A helical minibinder for a NusG-like domain

A phenylalanine on a largely nonpolar helix was the most distinctive residue of the binding site on this target, a NusG-like N-terminal domain-containing protein from Flavihumibacter solisilvae. All structures and binding effects described here were computed, and none were measured.

Target sequence: MKGMSEKKTDNYCWFAFNVQVSEMPRILRQLEKSGYQYVQPRAQFICYPVMGQLTQDKTCFDSLIFLSLQKGQVKEVLAIPGIRNVMYYLSEPAVISRDEIELIKVFTDRYSNIYIEEIPVKQNCIPQITHGPFLLREGDIVGIKNQTIKATLPSLGFVMIAESDGKEVAFLHVLEQIASSKV

Starting binder: SNKLLNALEKLADNPTDKKLAKEFNDAFEEFKKLKKEDPKEYKEILEAMFDLLAEIMEKKGMSIVAMVEMEKFAPALLDFAVAYLEVQNQ

A model of the two together, with the target as the first chain:
């Protein structure tokens, strides 16, 4: 969460850019000098071999950087050496929701090993955290080990999957409830 | 306003302040005694904490990432979450 300059963000949207990983330090320095707000997910990403286009077109999430941009700035960013492309959805640059950016931040801050599973483009998929069942027994959550937690990123067509413990799953579940209670 | 809720509010204003985090953690430990003494009040305070966290995330612009960073210094937030889900599952 570096390189931010707080400004009015009425016309800002999040976009995902695929970059040459070897150029990442230079790219980040240039983004910081130019005042771009960005998120670099920092974790070891492991793509499952059962896949569509994800592993063919890029190595995984570790080559992605997310930028908050005005619509006209996407072209300027694409001109930066080392940036390969912007991710697309239905022939337009994919707009990543603020909820999805928050999920990415939470996952990459909590877990160092994240599995990426491609999902088909689905119209009824929403950004959300899901987890395996847990049981409460005498004030404790049981079944803590080998819990999987999933964060769905429909704008990207991915699910992030990690192992977690029960207290962390409980806290993320509460935060998810808060986020979903807005309506 | 309850001592616990005030401690959470102060911590949210300065999420990396270790003294405020300690004050919140200590206040939560005292609060846990209420579970046996007054279970109704215990539940009501947990629900108030949930509402306060929702307000903090919305009004102060705190992201889920910022909440995770605050949790690093205030592990009582994990215990709160377990306790909250427990009373909601009754």
């Amino acid at each position: 969460m570096k390189g931010m300059s707080e400004k009015k963000t009425d016309n800002y949207c999040w976009f995902a850019f695929n970059v040459q990983v070897s150029e990442m330090p230079r790219i980040l320095r240039q983004l910081e000098k130019s005042g771009y707000q960005y998120v670099q997910p920092r974790a070891q990403f492991i793509c499952y071999p059962v896949m569509g286009q994800l592993t063919q077109d890029k190595t995984c999430f570790d080559s992605l950087i997310f930028l908050s941009l005005q619509k006209g700035q996407v072209k300027e960013v694409l001109a930066i050496p080392g940036i390969r492309n912007v991710m697309y959805y239905l022939s337009e640059p994919a707009v990543i929701s603020r909820d999805e950016i928050e999920l990415i931040k939470v996952f990459t801050d909590r877990y160092s090993n994240i599995y990426i599973e491609e999902i088909p483009v689905k119209q009824n998929c929403i950004p959300q955290i899901t987890h395996g069942p847990f049981l409460l027994r005498e004030g404790d959550i049981v079944g803590i080990k080998n819990q999987t937690i999933k964060a769905t990123l429909p704008s990207l067509g991915f699910v992030m999957i990690a192992e977690s413990d029960g207290k962390e799953v409980a806290f993320l579940h509460v935060l998810e409830q808060i986020a979903s209670s807005k309506v | 306003s309850n001592k616990l809720l005030n401690a959470l509010e102060k911590l949210a204003d300065n999420p990396t302040d270790k003294k405020l985090a300690k004050e919140f953690n200590d206040a939560f430990e005292e609060f846990k005694k209420l579970k046996k003494e007054d279970p109704k009040e215990y539940k009501e305070i947990l629900e108030a904490m949930f509402d306060l966290l929702a307000e903090i995330m919305e009004k102060k612009g705190m992201s889920i990432v910022a909440m995770v960073e605050m949790e690093k210094f205030a592990p009582a937030l994990l215990d709160f979450a377990v306790a909250y889900l427990e009373v909601q599952n009754q």

That phenylalanine was the target's F171, on a helix with V174, L175 and I178. The binder faced the site with its third, fourth and fifth helices. Each variant was made from the reference, the best design up to that point, and compared with it. Replacements are always in the binder, and the residues they touch are the target's.

In F50N/D79W, the original F50 lay against V174, Q177 and I178, while D79 formed a salt bridge with K167. Predicted binding was severely impaired. No reliable pose emerged. Losing a nonpolar contact, a charge pair or both could have been responsible.

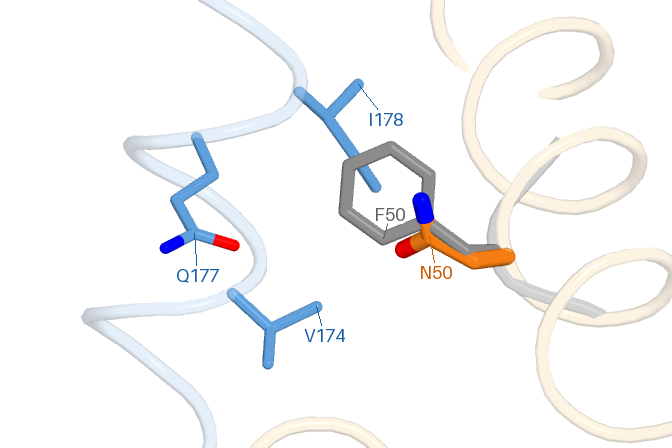
F50N, overlaid on the earlier pose near V174, Q177 and I178, with the old side chain gray, the new one orange and target residues blue. These views use one predicted model apiece and draw its polar contacts as dashes; only those that persist from model to model count as bonds in the text.

I64G/M67L changed two residues of the fourth helix, which touched V106 and L175 respectively. The prediction was flat. G64 only grazed L175, and L67 kept methionine's contact with it, suggesting that the isoleucine was dispensable here.

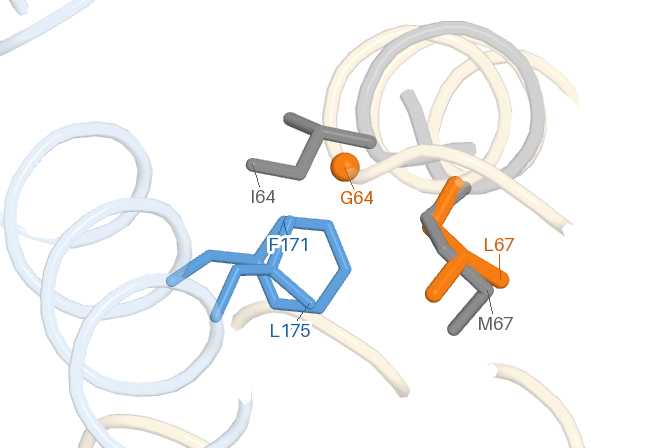
I64G/M67L near F171 and L175, with the old binder overlaid on the new pose.

V82I enlarged a fifth-helix residue resting on I141 and K167. Taken on its own, it appeared neutral for predicted binding. Isoleucine kept those neighbors and reached A170, so the extra carbon apparently fitted without helping.

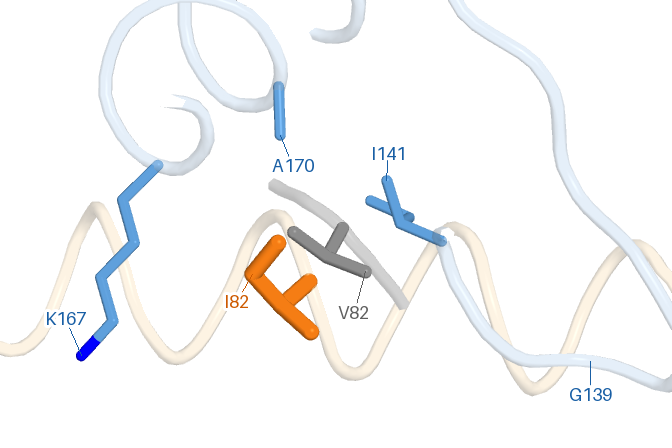
V82I with G139, I141, K167 and A170.

F50L/V65D replaced the ring on V174, Q177 and I178 and a valine on K105 and V106. It was predicted to be probably indistinguishable from the reference. L50 retained only I178, and D65 brushed L103 and I129. Position 50 seemed not to need an aromatic ring.

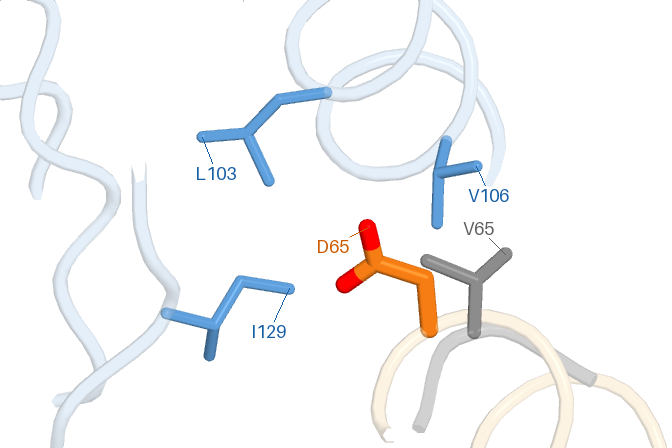
V65D near L103, V106 and I129, with the old binder overlaid on the new pose.

F50I/E71M replaced the same ring along with a glutamate lying against F171. The computed result was a gain, and this became the reference. I50 touched I178, and M71 met E168 and F171; binder I64 also picked up L103 and I129. Methionine plausibly suited an aromatic surface beside an acidic residue better than glutamate did, although neither replacement was tested alone.

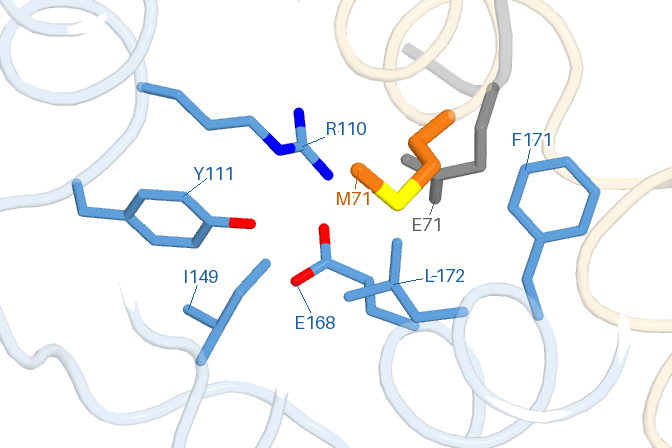
E71M among R110, Y111, I149, E168, F171 and L172, with the old binder overlaid on the new pose.

L53Y/V65D altered a leucine on L175 and I178 and a valine now beside E102. Modelled binding was badly impaired, with no dependable pose. Because V65D had been tolerated earlier, suspicion fell on the bulky, polar tyrosine, though aspartate might now have been repelled by E102.

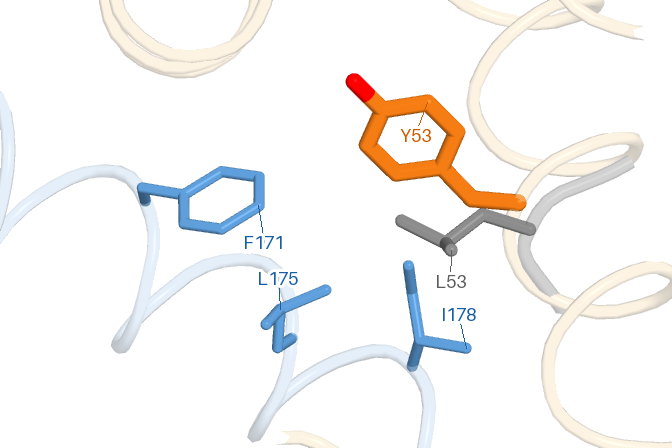
L53Y with F171, L175 and I178.

In V68A/A81K, the valine had touched V106, and the alanine had nestled against A170, F171 and V174. Predicted binding was sharply down, and the binder could not be placed with confidence. A long, charged lysine probably fitted poorly in that nonpolar space, but shortening V68 may also have hurt.

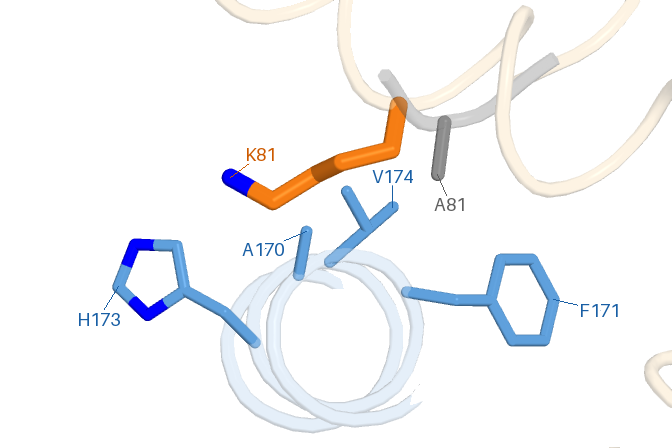
A81K with A170, F171, H173 and V174.

M57K/I64G replaced a third-helix methionine on L175 and I178 and an isoleucine now against L103, P127, Q128 and I129. Together they appeared to favor binding strongly in the model, giving a new reference. K57 kept L175, while G64 scarcely reached L103 and I129. Along the binder's fourth helix, V65 gained L103, M67 gained I129 and V68 gained R110. Removing bulk may have let this helix settle, although I64G had brought no gain alongside M67L in the starting design.

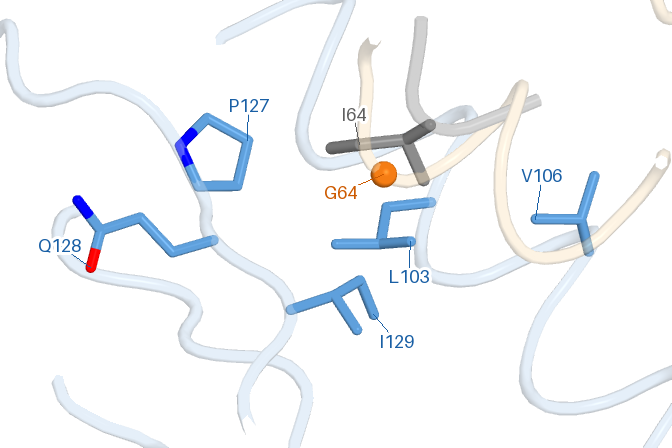
I64G with L103, V106, P127, Q128 and I129.

A54G/L78F changed an alanine on I178 and a leucine on K167, E168 and F171. It was flagged as probably much looser in predicted binding. G54 nearly lost I178, and F78 found no new partners. Glycine may have weakened the third helix, or the ring may have crowded its neighbors.

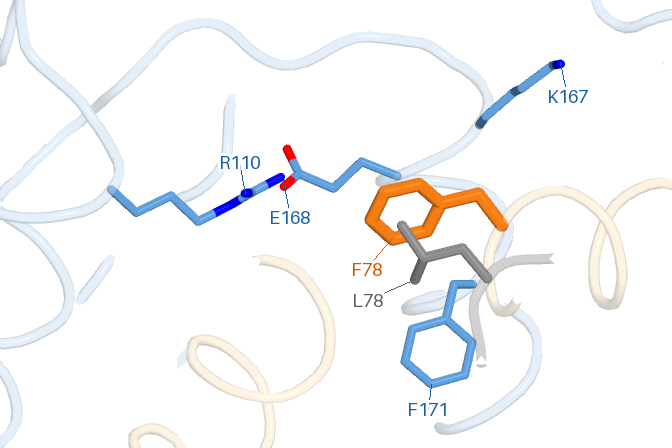
L78F with R110, K167, E168 and F171.

G64L put a side chain where glycine had skimmed L103 and I129. The computed result was a loss relative to the reference. Leucine contacted L103, P127, Q128 and I129, but binder V65 lost L103. This lone replacement suggested that bulk here displaced the helix, and showed that more contact need not mean a better design.

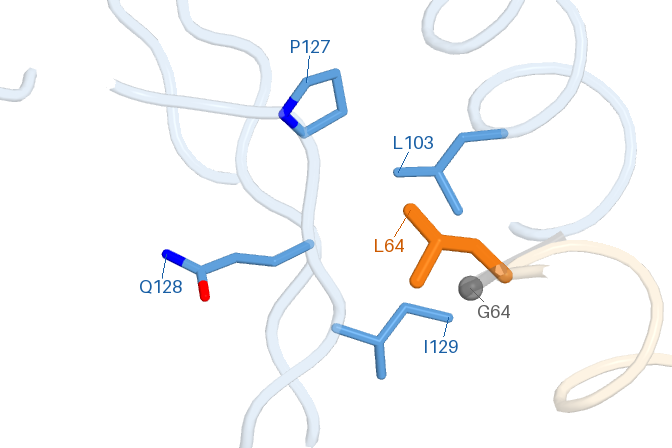
G64L with L103, P127, Q128 and I129.

K57M/G64L combined that replacement of the glycine with removal of the lysine on L175. Predicted binding was greatly impaired. M57 regained I178 and L64 met L103, Q128 and I129, while binder V65 lost L103 and E69 lost V106. The loss exceeded that of G64L alone, implying that lysine was preferable at 57, for reasons the contacts left unclear.

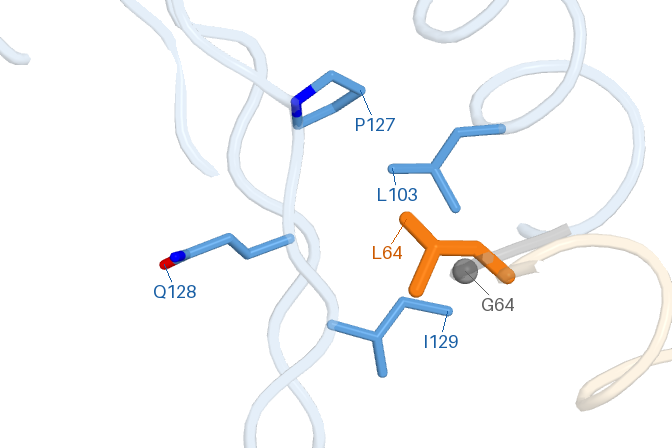
G64L, in the K57M/G64L variant, with L103, P127, Q128 and I129.

L53F/G64K enlarged two residues making only glancing contact, the leucine with I178 and the glycine with L103 and I129. Modelled binding was far down. F53 reached F171, L175 and I178, and K64 reached L103, Q128 and I129. Crowding at either position would have fitted the earlier results.

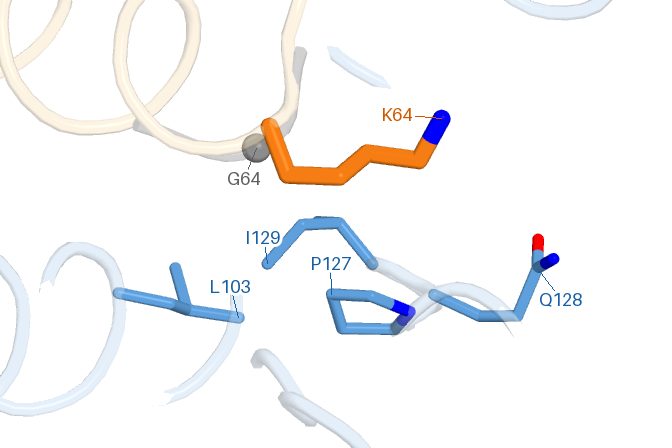
G64K with L103, P127, Q128 and I129.

I50L/E69M changed residues resting on I178 and V106 respectively. The pair appeared neutral for predicted binding. Each kept its partner, suggesting that leucine and isoleucine were interchangeable at 50 and that the charge at 69 mattered little.

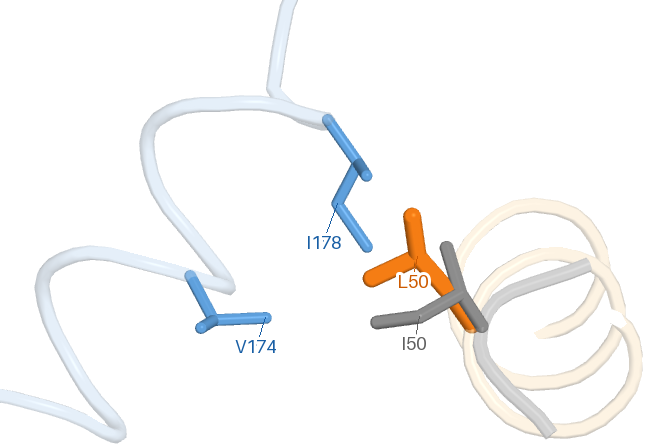
I50L with V174 and I178.

E58Q/V68L replaced a glutamate paired with K182 and a valine among V106, F107, R110 and I129. The model made it probably indistinguishable from the reference. Q58 just grazed V183, and L68 held V106 and F107. The salt bridge seemed expendable, and a slightly larger nonpolar residue acceptable at 68.

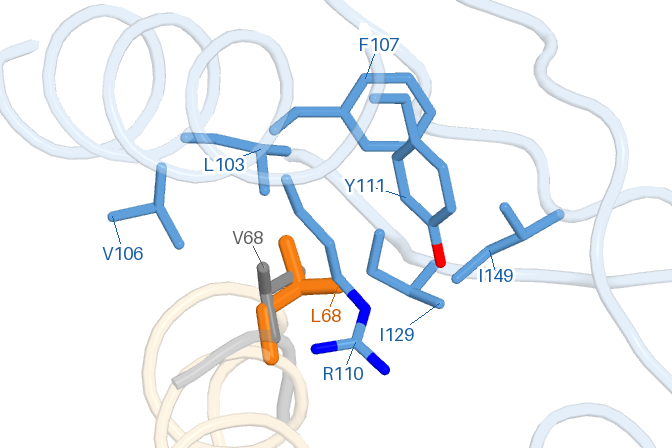
V68L with L103, V106, F107, R110, Y111, I129 and I149.

M71L/L77F altered two residues on F171, of which the methionine also touched E168. The computed result was a large loss. Both kept F171, but L71 lost E168 and binder L78 lost F171. Branched leucine and a larger ring may have disturbed the fit around F171, and either could have been responsible.

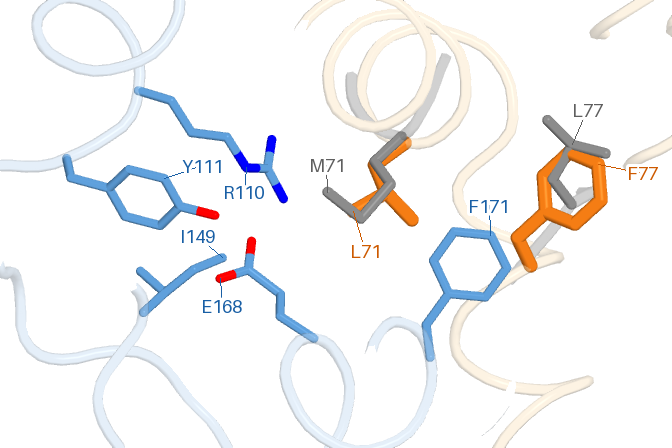
M71L/L77F with R110, Y111, I149, E168 and F171.

E58S/L78A shortened the glutamate paired with K182 and the leucine on K167, E168 and F171. Predicted binding was preserved. S58 made no lasting contact and A78 kept only K167, so neither original side chain seemed essential.

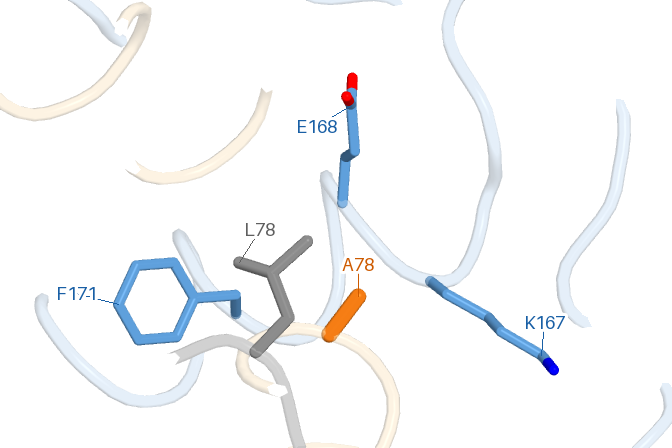
L78A with K167, E168 and F171.

M67I replaced a fourth-helix methionine lying against I129 and L175. Predicted binding was up, and this variant became the reference. Isoleucine kept the same partners, so the contacts did not explain the gain; its compact, less flexible side chain may have fitted them better.

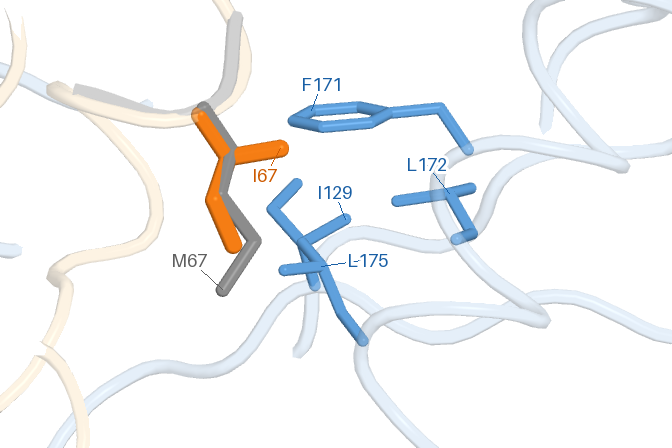
M67I with I129, F171, L172 and L175.

That design was the best overall, carrying F50I/M57K/I64G/M67I/E71M. It was predicted to bind far better than the start, with a confidently modelled interface.

Final binder: SNKLLNALEKLADNPTDKKLAKEFNDAFEEFKKLKKEDPKEYKEILEAMIDLLAEIKEKKGMSGVAIVEMMKFAPALLDFAVAYLEVQNQ

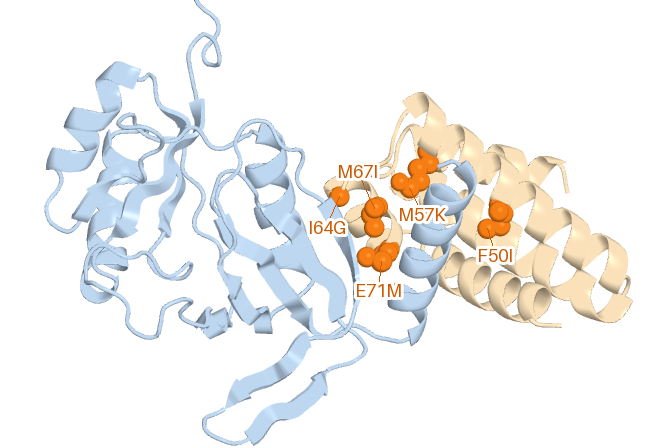
The final complex, with the target pale blue, the binder pale orange and side chains differing from the start as orange spheres.

The predictions favored a close nonpolar fit along the target's F171 helix. Binder M71, L77 and A81 surrounded F171, L85 covered A170, H173 and V174, and isoleucine or leucine at 50 joined A54 on I178. Isoleucine at 67 bridged I129 and L175, and valine or leucine at 68 covered V106. Glycine was preferred at 64 and, less directly, lysine at 57. Binder D79 paired with K167 and K72 with D109, though neither pairing was tested alone, while positions 58, 69 and 82 tolerated the changes tried.

The clearest thing to avoid was bulk at 64. Aromatic rings at 53, 77 or 78, lysine at 81, glycine at 54, alanine at 68, leucine at 71 and the F50N/D79W pair also accompanied large predicted losses, but always in double replacements, so the blame on each remained uncertain.